A tryptophan in a surface loop is the landmark of this site on lipoprotein LppE from Mycobacterium. Around it lie polar strand residues, a few aliphatic side chains, and loops bearing aspartates and an arginine. The binder was a nanobody of 112 residues.

Target sequence: MEARTIKVLINGSDTGHHLVDCTQVRWLWTLKTLKDDPGITAQLETGGDVVAKLVQINNLGGFTGTFGQDVTGAAQASLRNGTFTIVGTAVGWYDDKPGERSSARFEIITAC

Starting nanobody: EVQLVESGGGLVQAGGSLRLSCVASGIDIKSNDMAWYRQPPGNERDWVATITPYRTYYADSVKGRFTVSRDNAKNTLYLQMNSLEPEDTATYYCWDYFNEIWGQGTLVTVSS

Backbone model:
């Protein structure tokens, strides 16, 4: 994994190279592409089990949508050898049908 | 407790204008994707417009006539409706994609 990069797959398709900004306050990590749109923001906690809290996807693979813990979508997170992995389903829309509620599978990988 | 409350509906003559407001409480909508929907009498809810922090989207039937915006300081979503037609008569609802909640609606009646 190249330093300061984040890999984002939408429905199994690689969305290209992204630079990432990773910040940590106590147990909460925020992983954010340098560009906001297209881009992502993800949050996870590491104080015990690694738990995905939020994934916001802005126009990647034509998809805009959200996973929010206990609100919408679903996700699992892990931290292994300094690498975060978040896999799940976000709810939102595709650019060509913004009024139609849809979902997308995502996979997010970064070593920060 | 999270609430969305629409206001600004009323009776307006065809060709007129109206601005709807959706005030959020219990959540901060600053970074949320938000939408306006409308439900004409006796019909299903139709998508009208969507706003993200970065983009806006409009149904073909309202493009050029309606503008969605937000005021983050007031935690408020707006829909400016110009060149109103009788077919725009509906109850208008705001929607928060992240929290998956609806407002209670505000009625717009456009007379010929």
């Amino acid at each position: 994994m190249e330093a300061r990069t984040i890999k984002v797959l939408i429905n199994g398709s690689d969305t290209g190279h992204h630079l990432v900004d990773c910040t940590q306050v106590r147990w909460l990590w925020t992983l954010k592409t340098l560009k906001d749109d297209p881009g992502i923001t993800a949050q996870l906690e590491t104080g015990g089990d690694v738990v995905a809290k939020l994934v916001q996807i802005n126009n990647l693979g034509g998809f805009t949508g959200t996973f929010g813990q206990d609100v919408t979508g679903a996700a699992q997170a892990s931290l292994r050898n300094g690498t975060f992995t978040i896999v799940g389903t976000a709810v939102g829309w595709y650019d060509d049908k913004p009024g139609e509620r849809s979902s997308a599978r995502f996979e997010i990988i970064t070593a920060c | 407790e999270v609430q969305l409350v629409e206001s600004g509906g009323g009776l307006v003559q065809a060709g007129g204008s109206l601005r709807l407001s959706c005030v959020a409480s219990g959540i901060d909508i600053k970074s949320n994707d938000m939408a306006w929907y409308r439900q004409p009498p006796g019909n299903e809810r139709d998508w009208v417009a969507t706003i993200t922090p970065y983009r806006t989207y409009y149904a073909d039937s309202v493009k050029g006539r309606f503008t969605v915006s937000r005021d983050n300081a007031k935690n408020t979503l707006y829909l400016q409706m110009n060149s109103l037609e009788p077919e725009d008569t509906a109850t208008y609802y705001c929607w928060d994609y992240f929290n998956e909640i609806w407002g209670q609606g505000t009625l717009v009646t456009v007379s010929s």

Every structure and binding outcome here is a prediction from a modeled interface, not a measurement. Residues are numbered sequentially along each chain, without an antibody numbering scheme. Each candidate was made from, and compared with, the best design so far, called the incumbent.

At the start, the nanobody's D33, T50, T52, Y57 and Y97 surrounded that tryptophan, the target's W93. Its framework residue W47 rested on the target's P98 and G99.

For the first candidate, Y54N+Y57R in CDR2, binding to the target probably deteriorated. Y54 had lain against the target's D36, D37 and N58, whereas asparagine reached only D37. R57 formed a salt bridge with the target's D95 but gave up the tyrosine's packing on W93. Lost aromatic surface may have outweighed the new charge pair, although neither change could be blamed alone.

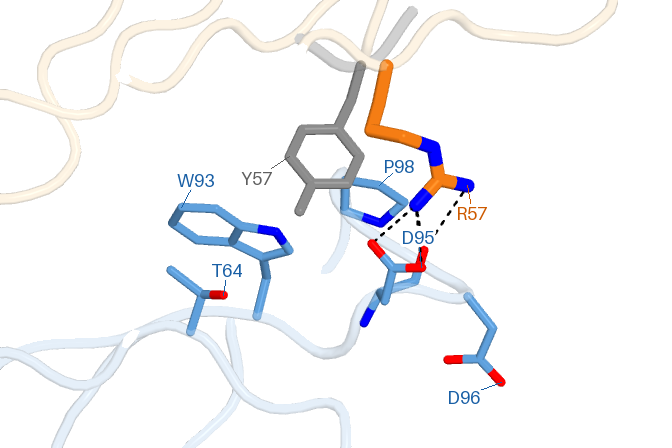
Y57R beside the target's W93, D95 and P98, with the old side chain in gray, the new one in orange and target residues in blue. Each close-up shows one of several predicted models, with close polar atoms joined by dashes; the text goes by what most predictions agree on, which may be fewer bonds.

The predicted effect of R55H on binding was a large decrease. This CDR2 arginine had packed against the target's D37 and formed a salt bridge with it, while histidine offered only a hydrogen bond. Being shorter and mostly uncharged, histidine was probably a poor substitute beside a carboxylate. The starting design remained the incumbent.

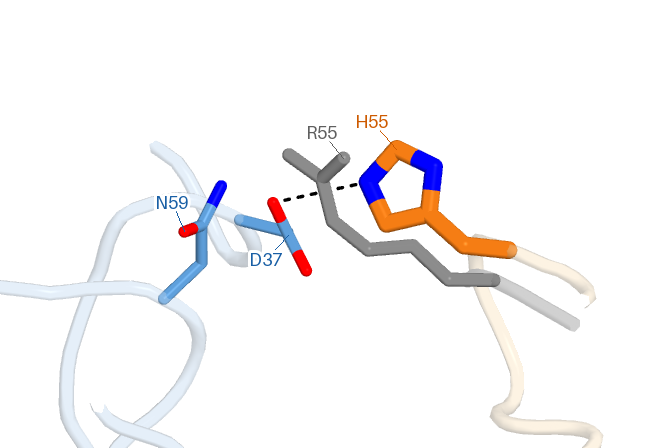
R55H with the target's D37 and N59.

Introduced into the incumbent, Y54V produced a large loss in predicted binding. The candidate could not be placed reliably on the target, so its contacts were unknown. A short, branched valine presumably could not cover the target's D36, D37 and N58 as the ring had.

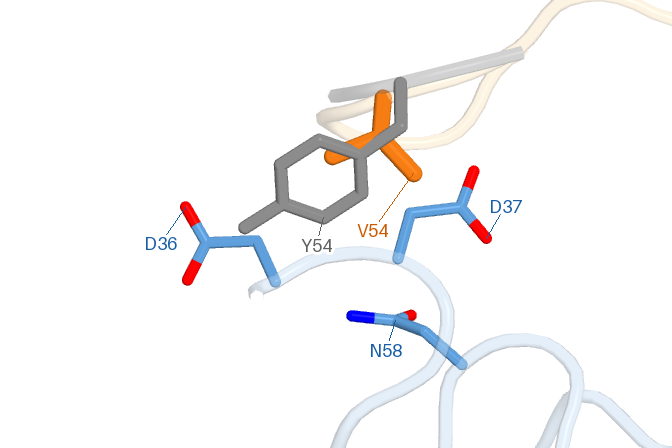
Y54V with the target's D36, D37 and N58.

Judged against the incumbent, the modeled hold of Y54G was far looser. Again, no dependable complex emerged. Glycine removed the side chain and made the backbone more flexible, either of which could have disturbed CDR2.

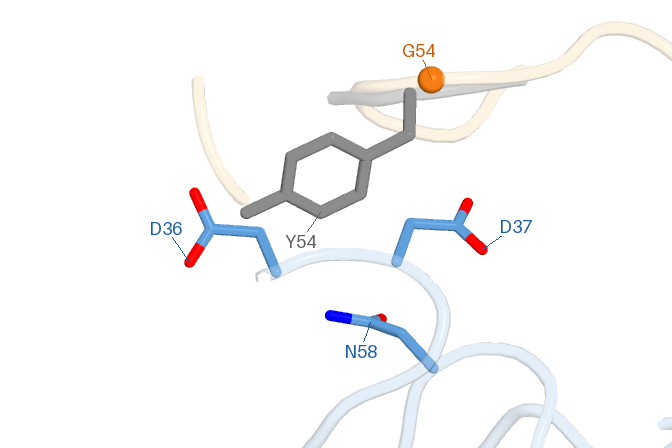
Y54G with the target's D36, D37 and N58.

N99W, in CDR3, was predicted to render the nanobody a stronger binder. Asparagine had only grazed the target's V71, but tryptophan packed against it, and the neighboring F98 gained contact with the target's V71 and T72. A broad indole plausibly suited this nonpolar spot better than a small amide. The candidate became the incumbent.

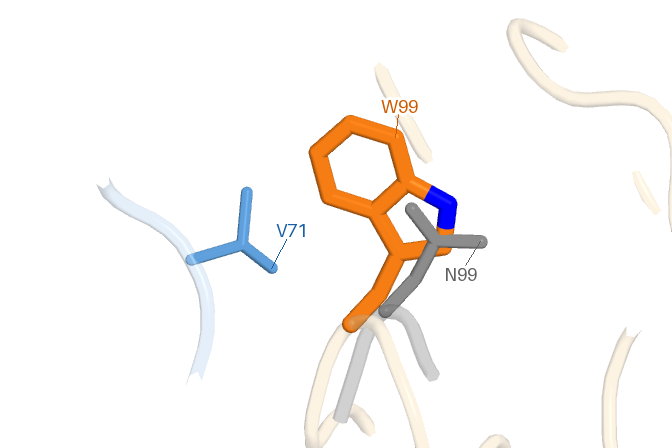
N99W with the target's V71.

D33F, in CDR1, was likely an improvement. Aspartate had touched only the target's W93, while phenylalanine kept that contact and extended to Q56, T64 and G65. The gain may have come from the added surface, or from removing a negative charge that was costly to bury. D33F was carried forward alongside N99W.

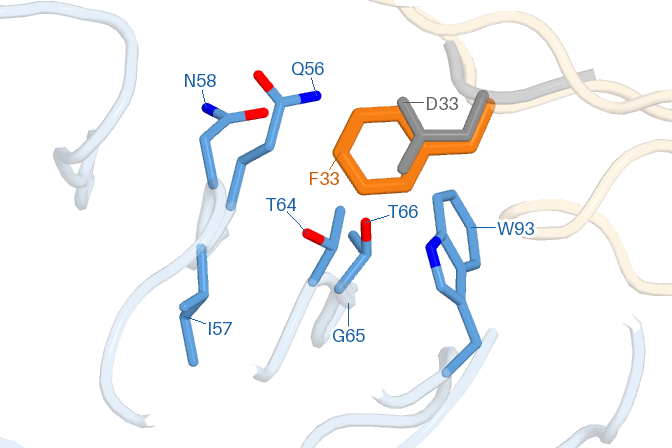
D33F with the target's Q56, T64, G65 and W93.

With Y57I, binding probably weakened. Isoleucine packed on the target's W93 and P98 just as tyrosine had, although the nanobody's Y54 lost contact with the target's D37. The contacts did not clearly explain the result, but a flat ring may have fitted against tryptophan and proline better than a branched chain.

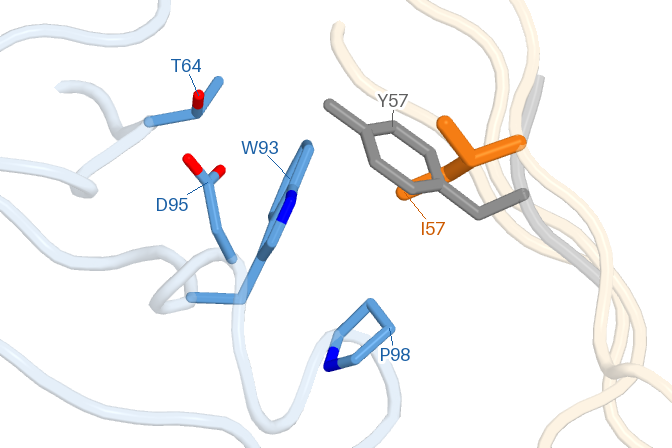
Y57I with the target's W93, D95 and P98.

When Y54G was tried on the updated incumbent, the computed result was a steep fall in binding. As before, the model found no trustworthy arrangement. The gains in CDR1 and CDR3 evidently could not make up for removing the ring that lay on the target's D36, D37 and N58.

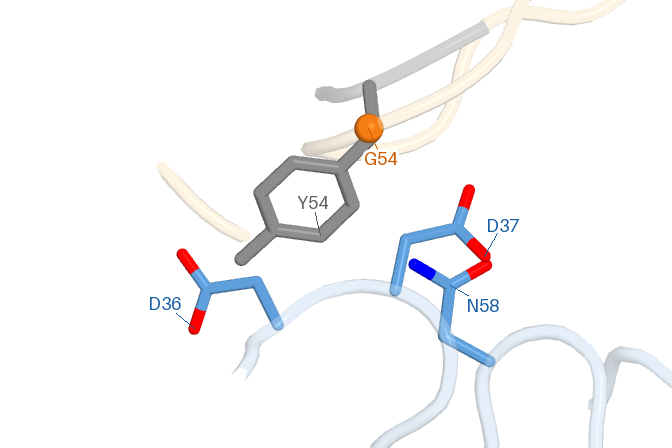
Y54G beside the target's D36, D37 and N58.

Placed in the incumbent, S31D produced essentially no net change in predicted binding. This CDR1 position formed a hydrogen bond to the target's Q56 through its backbone both before and after, which probably explained why the side chain mattered little. Serine was retained.

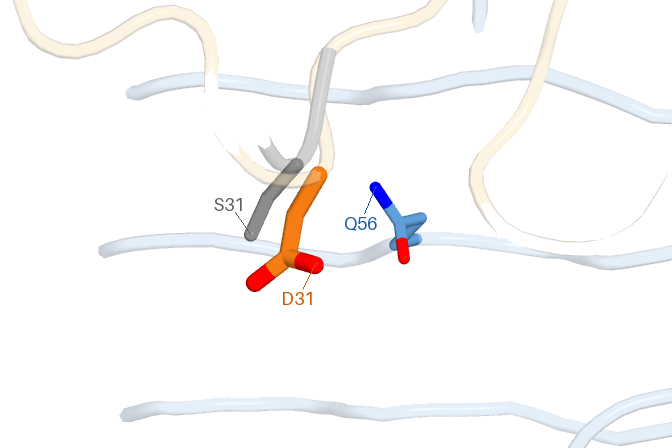
S31D with the target's Q56.

The grip of Y54H+R55K was predicted to be much looser than the incumbent's. Histidine still packed on the target's D36 and D37 but no longer on N58. Lysine preserved the salt bridge to D37 yet lacked the arginine's packing on D37 and N59. The two effects could not be separated, but keeping a ring and a positive charge was not enough.

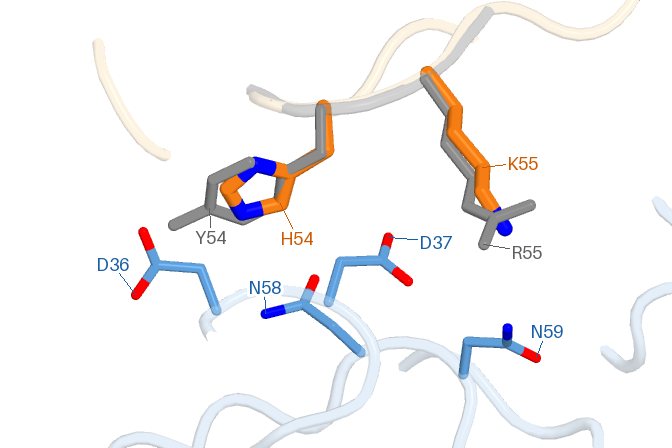
Y54H+R55K with the target's D36, D37, N58 and N59.

F33R left the nanobody neither more nor less potent in predicted binding. Arginine still packed on the target's T64, G65 and W93, and it added hydrogen bonds to N58, T66 and the backbone of I57 and G65. Meanwhile, the nanobody's S31 and E100 lost their hydrogen bonds to the target's Q56 and T72, respectively. Gains and losses may have canceled, and phenylalanine stayed.

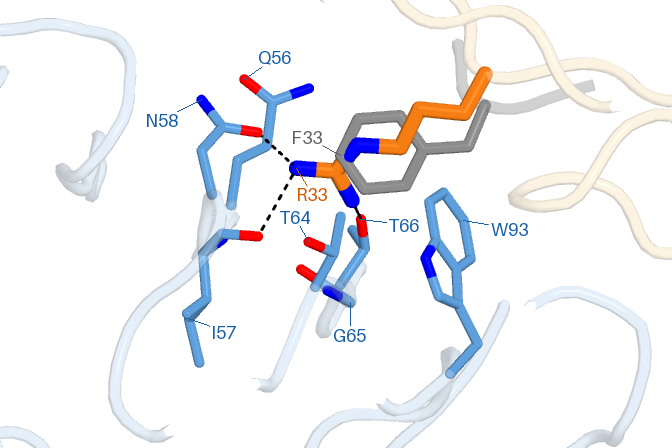
F33R with the target's I57, N58, T64, G65, T66 and W93.

R55S was likely a major setback. No reliable complex was obtained from which to read contacts. Serine had neither the charge to pair with the target's D37 nor the length to pack against D37 and N59, which plausibly accounted for the loss.

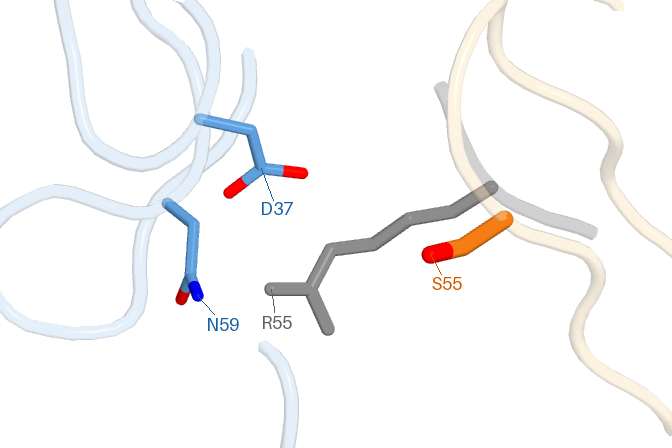
R55S with the target's D37 and N59.

For F33N+F98L, binding probably improved. Asparagine touched only the target's W93, and leucine, in CDR3, kept the target's L54 and T66 while giving up G68 and V71. The contact area shown by these residues narrowed, so the contacts did not explain the gain, and neither change could be credited alone. Both entered the incumbent. Since asparagine lacked phenylalanine's reach, the earlier gain at position 33 may have owed more to losing the negative charge than to adding bulk.

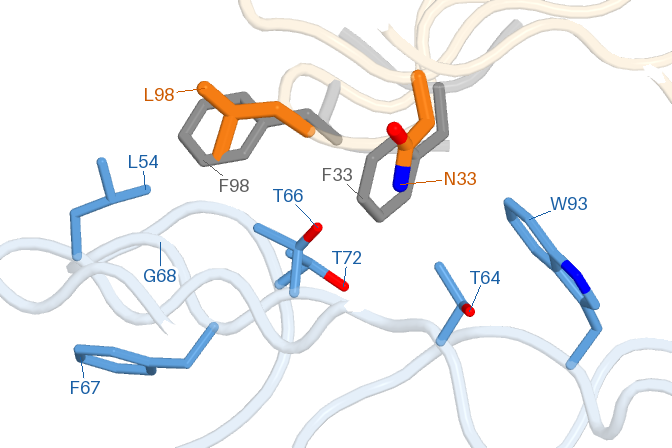
F33N+F98L with the target's L54, T66, G68 and W93.

The expected change in binding for T52V, in CDR2, was a sharp decrease. Valine packed on the target's W93 as threonine had. Nearby, the nanobody's Y54 lost contact with the target's N58 and gained a hydrogen bond to D36, while R55 gained one to the target's T64. These shifts did not readily explain so large a loss. Because the two side chains are similar in shape, the threonine hydroxyl may have helped position the loop.

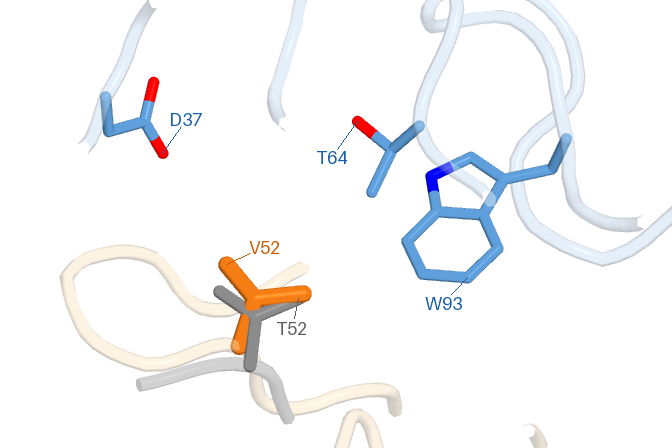
T52V with the target's D37, T64 and W93.

Made in the incumbent, Y54R brought a large loss in modeled binding. Arginine formed a salt bridge with the target's D36 and still touched D37, but it abandoned N58. The neighboring R55 lost its packing on the target's D37 and N59, and Y57 lost its hydrogen bond to the target's D95. Charge complementarity apparently could not replace the fit of tyrosine.

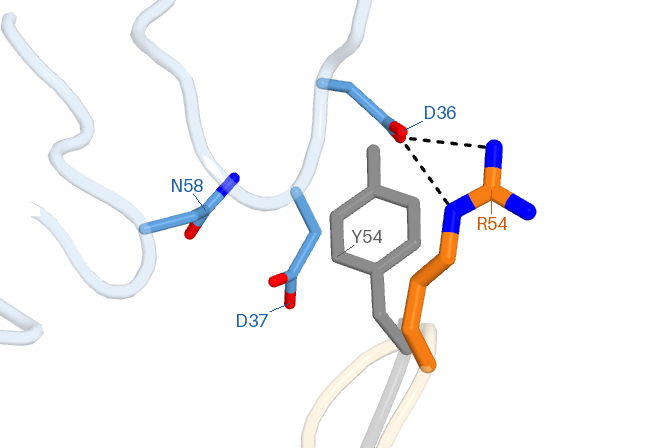
Y54R with the target's D36, D37 and N58.

Compared with the incumbent, E100Y in CDR3 had a far weaker predicted hold. Glutamate had formed a hydrogen bond with the target's T72 and a salt bridge with R101. Tyrosine packed on T72, V91 and R101 and made a hydrogen bond to R101, but it was uncharged. The extra packing seemingly did not repay the lost ion pair, and glutamate was kept.

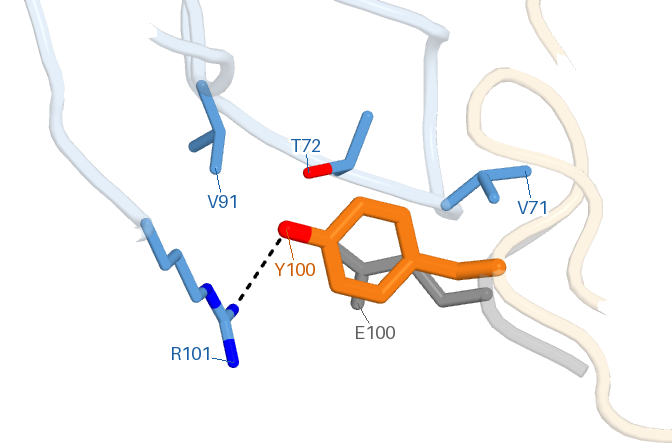
E100Y with the target's T72, V91 and R101.

The best design overall therefore differed from the start by D33N+F98L+N99W. It was predicted to bind far better, and its interface was modeled with confidence.

Final nanobody: EVQLVESGGGLVQAGGSLRLSCVASGIDIKSNNMAWYRQPPGNERDWVATITPYRTYYADSVKGRFTVSRDNAKNTLYLQMNSLEPEDTATYYCWDYLWEIWGQGTLVTVSS

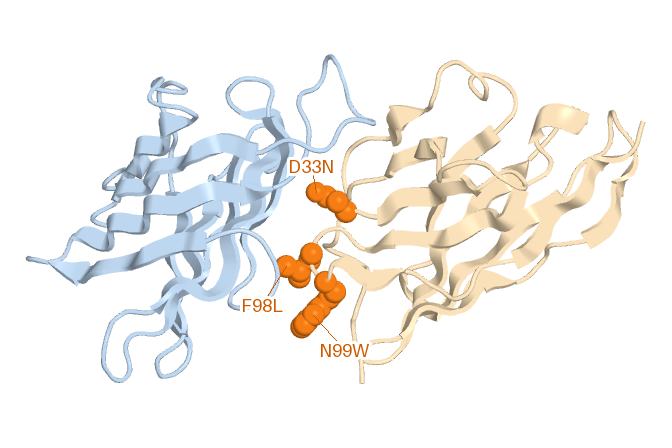
The final complex, with the target in pale blue, the nanobody in pale orange and the side chains that differ from the start as orange spheres.

For this target, the predictions favored an intact CDR2: threonine at 52 beside the target's W93, tyrosine at 54 across D36, D37 and N58, arginine at 55 paired with D37, and tyrosine at 57 against W93 and P98. In CDR3, they favored a large aromatic residue at 99 on the target's V71 and an acidic residue at 100 facing R101. Leucine at 98 was favored in combination with asparagine at 33. Position 33 accepted varied side chains, with aspartate the least favored, while position 31 bound through its backbone and tolerated either residue tried. The changes to avoid were those that replaced the CDR2 tyrosines, even to gain a salt bridge, shortened R55, removed the hydroxyl of T52 or gave up the charge of E100.